The site on this target, a MoaD/ThiS family protein from a Gammaproteobacteria bacterium, is largely hydrophobic, with few charged residues among its helices, strands and loops. Nonpolar surface rewards burial but offers little directional guidance, so the chemical problem is to cover it in one definite orientation without stranding polar backbone groups away from water.

The target sequence is: MAVVILQSDFARRHTGGQTTLEVNASDYGSLLAVLDRRYPGLAVSLGVGMAVAIDGEIFPTPLLQAVGPDSEVHFLPVIGGG

The starting binder, a 118-residue nanobody, is: QVKLEESGGGLVQAGGSLRLSCAASGRDASSLTIGWFRQTPGKERELVAAIDSSGSYTHYADSVKGRFTISRDNAKSTVYLQMNSLKPEDTAVYYCAAERFYTPTLYWGPGTQVTVSS

Backbone model:
Amino acid sequence: MAVVILQSDFARRHTGGQTTLEVNASDYGSLLAVLDRRYPGLAVSLGVGMAVAIDGEIFPTPLLQAVGPDSEVHFLPVIGGG
Amino acid sequence: QVKLEESGGGLVQAGGSLRLSCAASGRDASSLTIGWFRQTPGKERELVAAIDSSGSYTHYADSVKGRFTISRDNAKSTVYLQMNSLKPEDTAVYYCAAERFYTPTLYWGPGTQVTVSS
Repeated sequence: MAVVILQSDFARRHTGGQTTLEVNASDYGSLLAVLDRRYPGLAVSLGVGMAVAIDGEIFPTPLLQAVGPDSEVHFLPVIGGG
Repeated sequence: QVKLEESGGGLVQAGGSLRLSCAASGRDASSLTIGWFRQTPGKERELVAAIDSSGSYTHYADSVKGRFTISRDNAKSTVYLQMNSLKPEDTAVYYCAAERFYTPTLYWGPGTQVTVSS
């Protein structure tokens, strides 16, 4: 199971406060579909001011990225400078 | 205002082949990463294959490797999924989806039914 890690404020608003979610998926696109079915509307909410990191690397177009059973997927707020 | 339209679905015998097309309309169509997903009733959508905007990078689900090939024709703004050696288990609604740069969500087409009979 891949592990999805959410910011606390986001989790409080969208997953009932669960910041760590286990998802059975082998790629980013499928992982997103599972999350959105489990929590309707979550995928739309992720599209506002979020970056995607998979196993510590940020991907601008993560759809191509495989997700393994030990992968960590982070949805992180975009931090603006200046 | 990118729109995706799937075509090429239908009924086919096990062992047969189909080619699905995902036509993108709008002037951004050649710059999108495109994926094919499929869904059976009561199950989650799953990624089948994906291709980057250049056509140089592809990804396949393990269940379709060696049988399905994703490709694109940027002159026609169309992504293809060639499905060979089809099995009844490949029966699903097939959706294409487009990915915008630095955007976690996807744009979806309306889907096309593929039915593989034994």

Numbering runs sequentially along each chain rather than by an antibody scheme, and all mutations are in the binder. The structures and binding effects are computed, not measured, and may be mistaken. Each variant is compared with the baseline, the best design so far. Initially that is the starting nanobody, which the model cannot place on the target with confidence.

## Variant 1

Engineered into the baseline, A50→I and P104→I tighten predicted binding. A definite pose emerges, with I50 in CDR2 resting on target L64. In CDR3, I104 nestles among target L46, M50, A51, V52, P62 and F75, while its backbone hydrogen-bonds to target Y28. Added hydrophobic burial is a plausible reason, though neither mutation is isolated. Both carry forward.

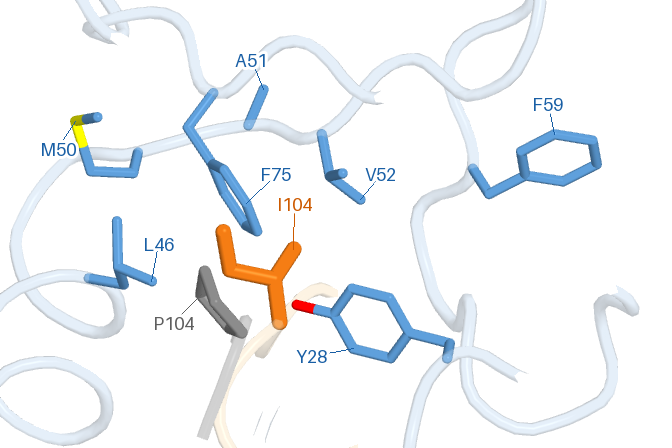
P104→I is shown with the old side chain gray, the new one orange, and target Y28, L46, M50, A51, V52, F59 and F75 blue. Throughout, dashed lines are the polar contacts of just the one model drawn; a bond that most other predictions lack is treated as absent in the text.

## Variant 2

The model says E99→P, R100→M and Y102→S greatly weaken the interface. In the baseline, E99 lies along target T61, P62 and L63 and hydrogen-bonds to the L63 backbone. Binder R100 grazes target T61, and Y102 meets target P60 through both packing and a main-chain hydrogen bond. The variant has no reliable pose, perhaps because it gives up both a carboxylate and an aromatic ring.

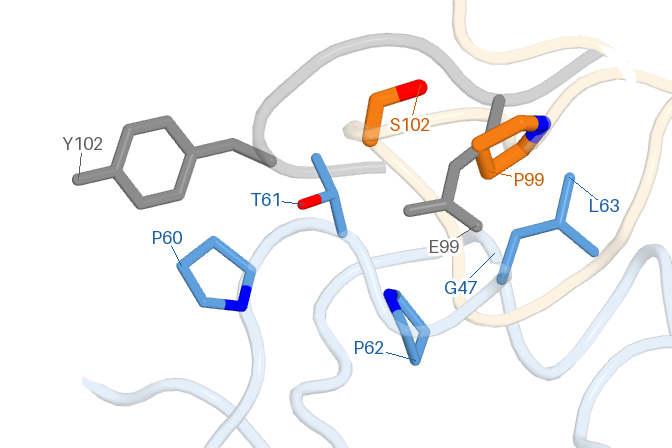
E99→P and Y102→S are laid onto the baseline pose beside target G47 and P60 through L63.

## Variant 3

Carrying E99→S and Y102→R, the binder is predicted to be severely impaired relative to the baseline, and its placement becomes uncertain. Serine is probably too short to reach the target L63 backbone as glutamate does, while arginine brings a flexible, charged chain to the nonpolar ring of target P60.

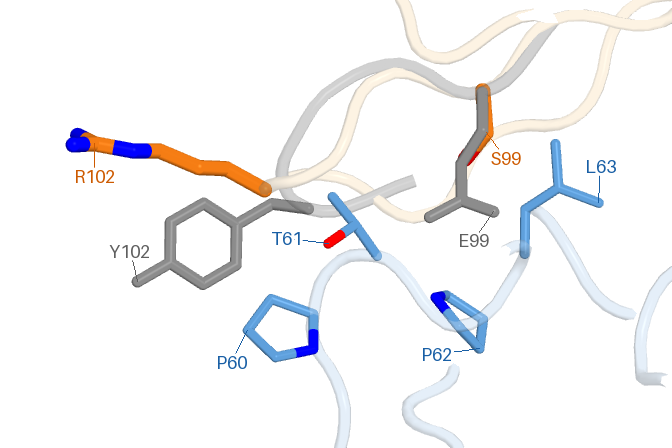
E99→S and Y102→R are overlaid on the baseline pose with target P60 through L63.

## Variant 4

With I50→L and E99→A in place, the binder falls far below the baseline in the prediction and no longer docks convincingly. Leucine keeps the hydrophobicity that suits target L64 but shifts the branch point. Alanine removes the group that bonds to the target L63 backbone, chemically the larger change, although the two effects cannot be separated.

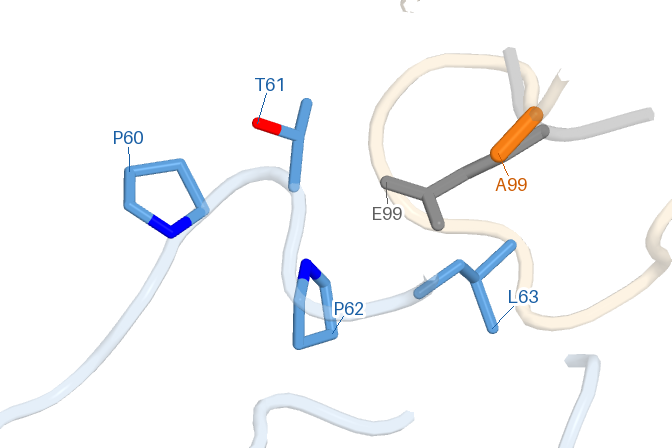
E99→A is shown beside target P60 through L63.

## Variant 5

I50→Y and E99→Y seem to diminish modelled affinity sharply. Two bulky rings replace side chains that fit against target L64 and the adjoining T61 to L63 stretch. No clear pose remains, which could reflect crowding, loss of the glutamate's hydrogen bond, or both.

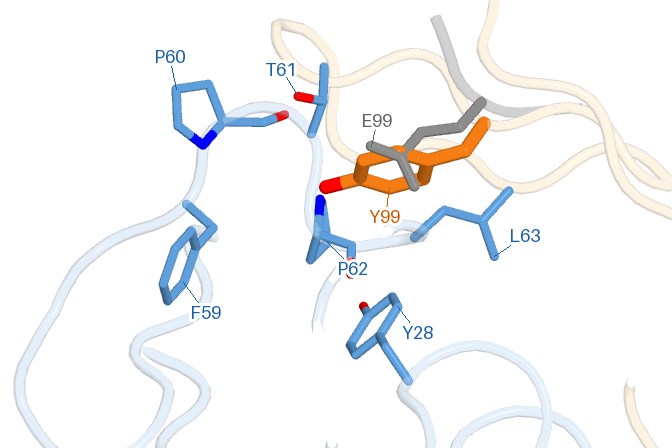
E99→Y is laid onto the baseline pose near target Y28 and F59 through L63.

## Variant 6

The computed outcome of T33→M, F101→I and T105→K is a strongly destabilized complex. In the baseline, T33 in CDR1 contacts target L63 and L64, and F101 leans on target T61. Binder T105 sits against target G47 and hydrogen-bonds to the backbone of target A43. Long side chains may not fit where the compact threonines do, but any of the three mutations could account for the uncertain placement.

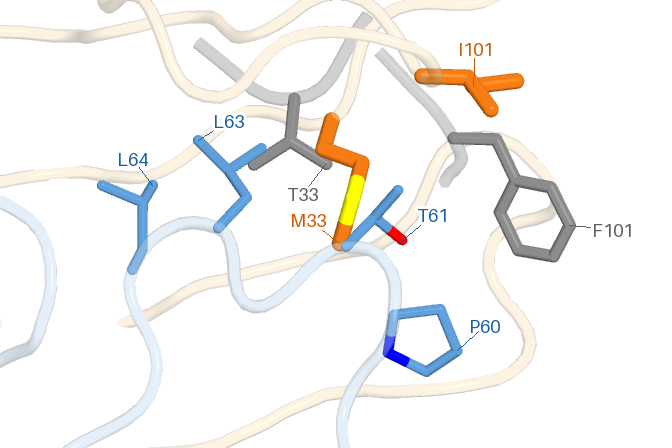
T33→M and F101→I appear with target P60, T61, L63 and L64.

## Variant 7

Introduced into the baseline, G35→D and I104→V loosen predicted binding drastically, leaving no dependable pose. G35 only brushes target L63, but aspartate would put a charge near that leucine where there was no side chain. Valine trims a carbon from the residue occupying the target's hydrophobic pocket around M50 and F75, though that need not be the cause.

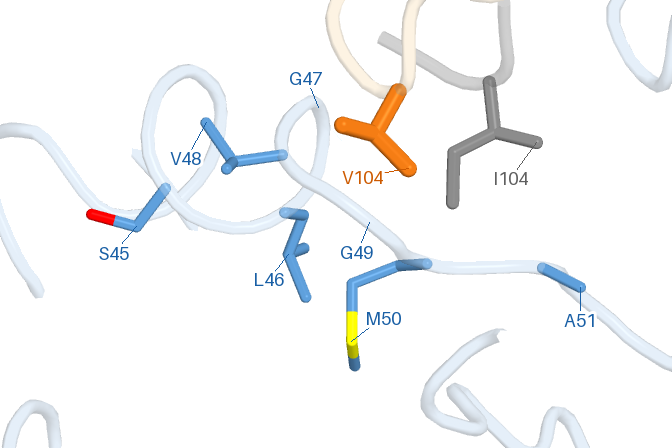
I104→V is overlaid on the baseline pose beside target S45 through A51.

## Variant 8

According to the model, F101→P weakens the interface. The phenyl ring that lies against target T61 is gone, and confidence in the pose goes too. Proline also restricts the backbone, so in this CDR3 sequence the cost might come from either packing or loop shape.

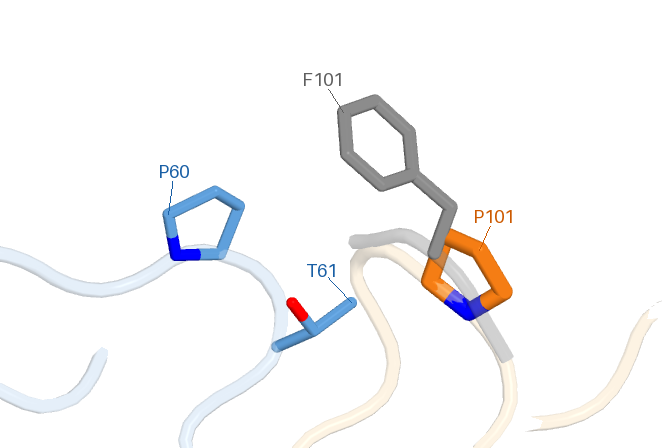
F101→P is shown next to target P60 and T61.

## Variant 9

Carrying T103→V, the binder is expected to bind less well than the baseline. T103 makes only glancing contact with target P60 and P62, yet exchanging its hydroxyl for a methyl leaves the docking unresolved. The contacts do not explain this.

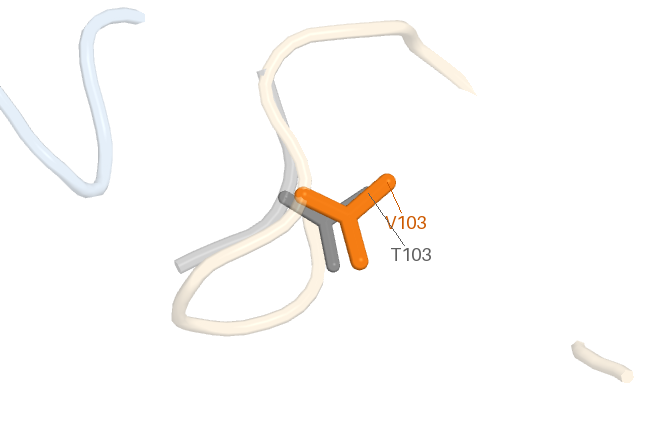
T103→V is shown with no target residue close enough to draw.

## Variant 10

With E99→W and Y102→V in place, the modelled binder underperforms the baseline by a wide margin and has no settled position. Tryptophan cannot reproduce the carboxylate's hydrogen bond to target L63. Valine offers target P60 less surface than tyrosine, and its β-branching might disturb the main-chain pairing there.

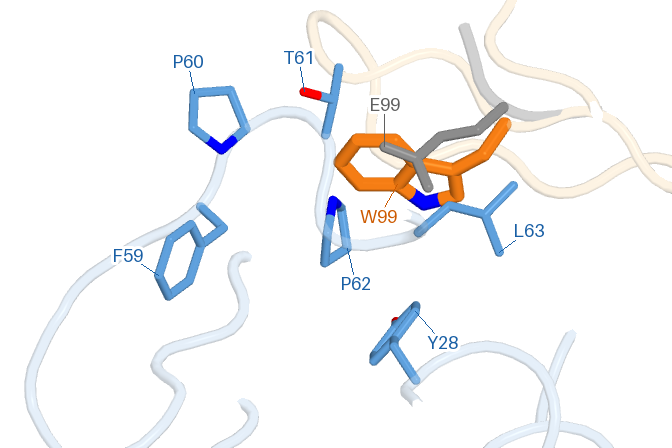
E99→W is laid onto the baseline pose among target Y28 and F59 through L63.

## Variant 11

I50→V, E99→K and T103→V appear to reduce predicted affinity greatly, and no trustworthy pose results. Valine shortens the reach from position 50 to target L64, and lysine offers a hydrogen-bond donor where the target L63 backbone presumably needs an acceptor. T103→V is already unfavorable alone, so the charge reversal cannot be given all the blame.

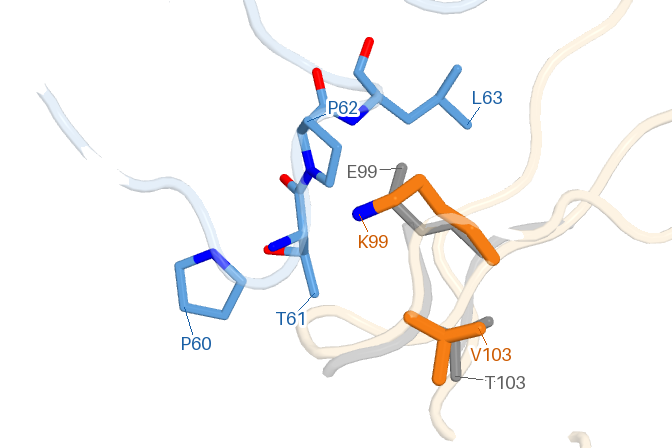
E99→K and T103→V are overlaid on the baseline pose with target P60 through L63.

## Variant 12

The predicted outcome of R100→Y is a more stable complex. Arginine only skims target T61, and tyrosine makes no persistent target contact, so direct interactions do not account for the gain. An effect on the conformation of CDR3 is one possibility. Y100 joins I50 and I104 in the baseline.

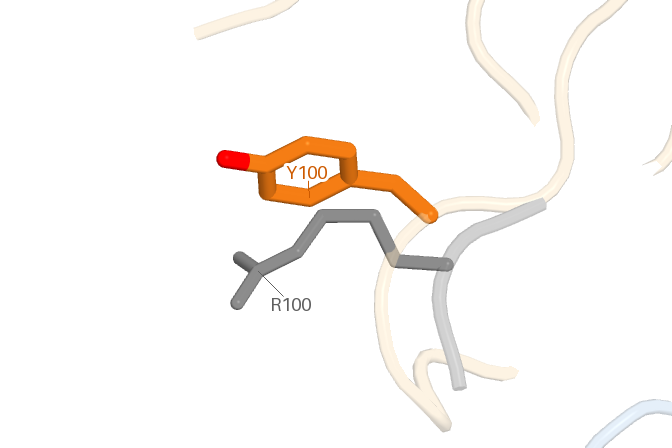
R100→Y is shown with no target residue within drawing distance.

## Variant 13

Built into the baseline, T103→Q and I104→P tighten computed binding. Q103 keeps a faint contact with target G47 and drops those with P60 and P62. Proline, the original residue at 104, retains the backbone bond to target Y28 and all of isoleucine's packing partners except P62.

Elsewhere, binder R45 gains contact with target A33, F101 reaches target P60, and Y102 recovers its main-chain bond to P60, which is not steady in variant 12. Proline may help preorganize the loop in this setting, but its contribution is not separated from glutamine's. Both mutations are kept.

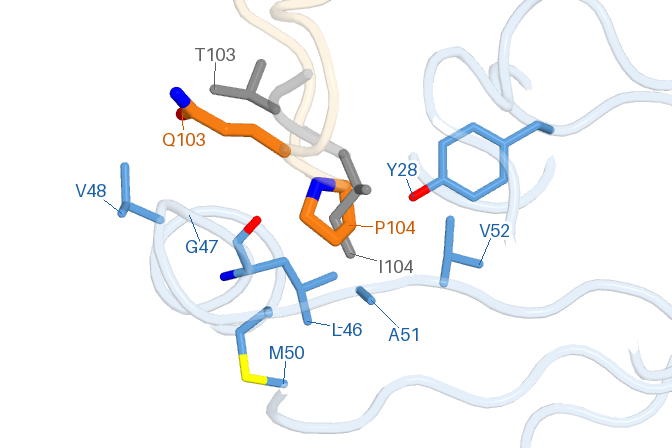
I104→P and T103→Q appear with target Y28, L46, G47, V48, M50, A51 and V52.

## Variant 14

The model says F101→P, Y102→F and Q103→I strengthen the interface. Position 101 gives up its packing against target P60 and T61, keeping only a light touch on P60. Meanwhile F102 spreads across target I58, F59 and P60 with the main-chain bond intact, and I103 settles against target G47.

F101→P is unfavorable alone in variant 8, so either the changed loop accommodates it or the broader nonpolar contact outweighs its cost. All three mutations enter the baseline.

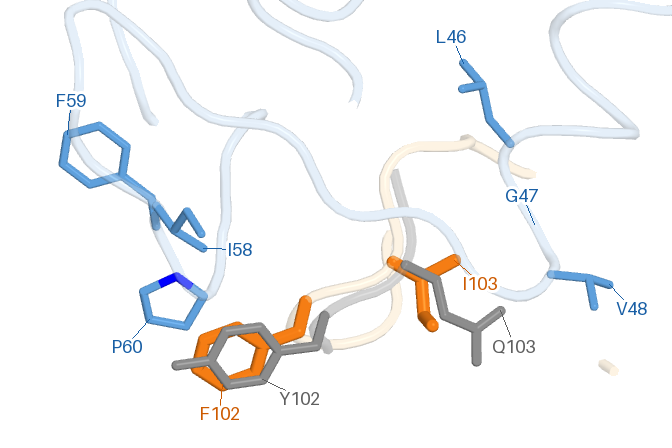
Y102→F and Q103→I are shown with target L46 through V48 and I58 through P60.

## Variant 15

Carrying F102→Y, the binder is essentially unchanged in predicted binding. Tyrosine covers the same target residues, I58, F59 and P60, and keeps the main-chain bond. The hydroxyl apparently matters little, which suggests that its removal is not what drives the gain in variant 14. The baseline retains F102.

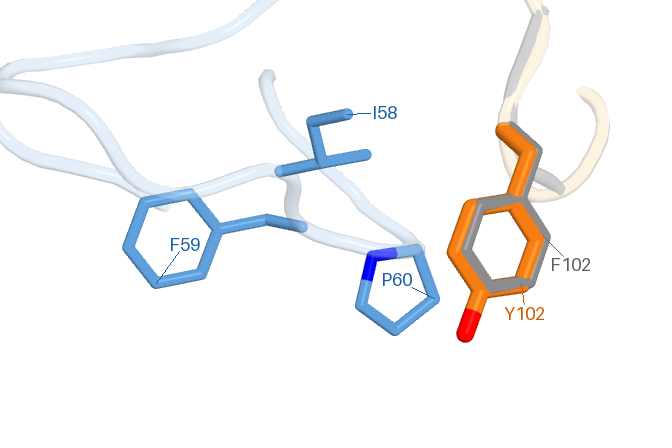
F102→Y is shown against target I58, F59 and P60.

## Variant 16

With F102→D in place, the binder is predicted to perform far worse than the baseline, and it loses its defined pose. Aspartate could in principle make the same main-chain bond to target P60, so the side chain is the likely problem. A small, charged group covers little of target I58, F59 and P60 and is costly to strip of water.

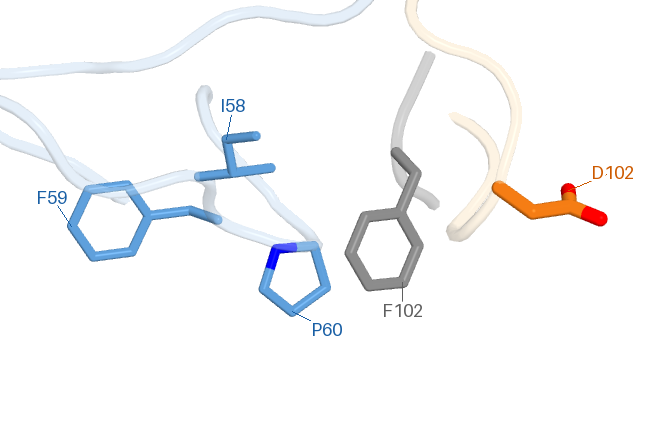
F102→D is laid onto the baseline pose by target I58, F59 and P60.

## Variant 17

F102→L and P104→E seem to cut computed affinity severely, with no convincing placement left. Leucine remains nonpolar but lacks the flat ring that spans target I58 to P60. Glutamate would carry a charge into the pocket lined by target L46, M50, A51, V52 and F75. That looks the more costly change, although neither is tested alone.

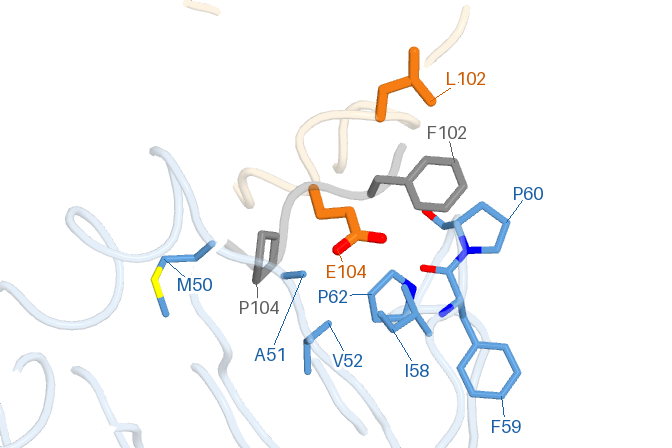
P104→E and F102→L are overlaid on the baseline pose with target M50 through V52, I58 through P60, and P62.

## Variant 18

The modelled outcome of T33→I and I50→E is a much less stable complex. In the baseline, T33 touches target L64, and I50 covers both L63 and L64. Glutamate would press a carboxylate against those leucines, while isoleucine at 33 adds bulk and removes a hydroxyl. Either could explain why the pose becomes unreliable.

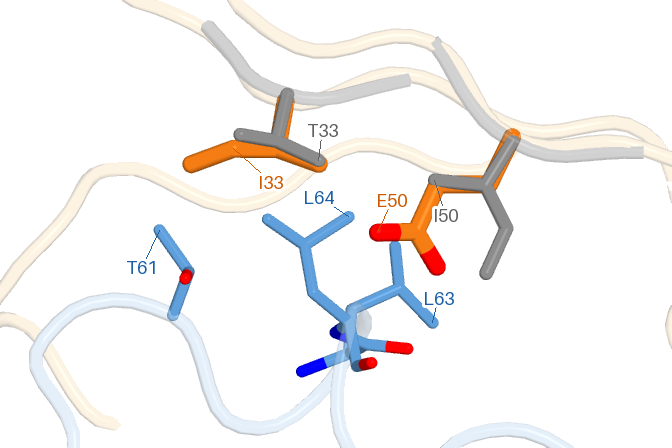
I50→E and T33→I are laid onto the baseline pose near target T61, L63 and L64.

## Variant 19

Engineered into the baseline, I50→F, E99→Y and P104→W greatly loosen predicted binding. Large rings arrive at three fitted contacts: the target's L63 and L64 pair, its backbone at L63, and its pocket around M50. The model finds no secure arrangement, plausibly because of crowding and the missing glutamate hydrogen bond.

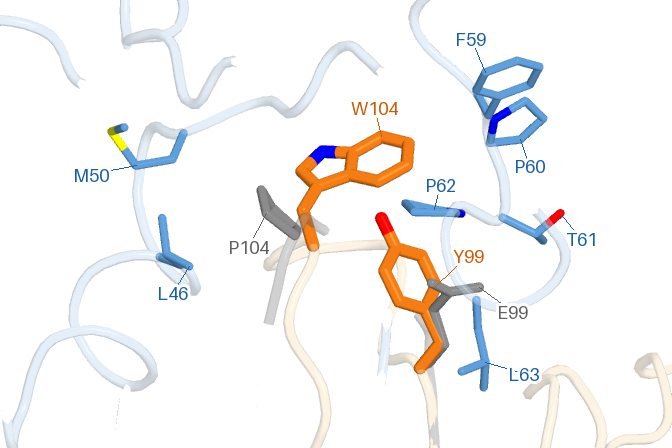
P104→W and E99→Y are overlaid on the baseline pose with target L46, M50 and F59 through L63.

## What the target favors

The best design is variant 14, predicted to bind far better than the starting nanobody. Its net mutations are A50→I, R100→Y, F101→P, Y102→F and T103→I.

Its sequence is: QVKLEESGGGLVQAGGSLRLSCAASGRDASSLTIGWFRQTPGKERELVAIIDSSGSYTHYADSVKGRFTISRDNAKSTVYLQMNSLKPEDTAVYYCAAEYPFIPTLYWGPGTQVTVSS

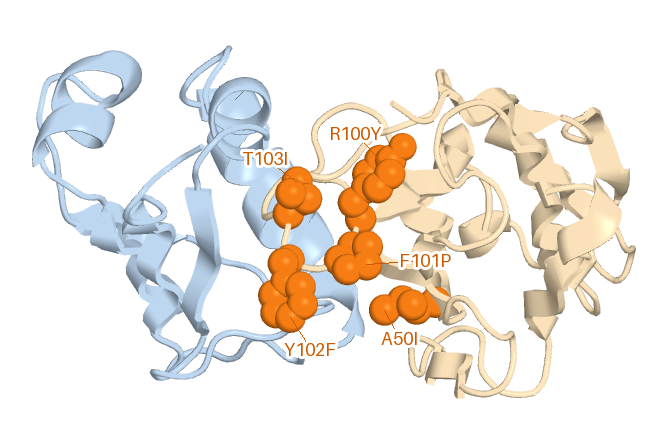
The final complex is shown with the target pale blue, the binder pale orange, and side chains that differ from the start as orange spheres.

The predictions favor a CDR3 that combines nonpolar packing with hydrogen bonds involving the main chain. Binder position 102 does best with an aromatic ring, phenylalanine or tyrosine, over target I58 to P60. Position 104 suits proline or isoleucine in the hydrophobic pocket, with its backbone bonded to target Y28, and I103 covers target G47 alongside. Binder E99 and T105 bond to the target backbone at L63 and A43, respectively. Every variant replacing either fares much worse, though always with other mutations present. Tyrosine is preferred to arginine at 100 despite making no steady contact.

Around this core, the favored design encloses target L63 and L64 with binder I50, T33, F37, Y57 and L106. The framework also supplies a salt bridge from E44 to target R37 and a backbone hydrogen bond from R45 to target S30, neither probed by mutation.

The predictions argue most directly against aspartate at 102. Combined mutations also caution against charges or large rings at 50 and 104, and against giving up the glutamate at 99. Changes to loop shape, such as proline at 101, are best judged together with their neighbors.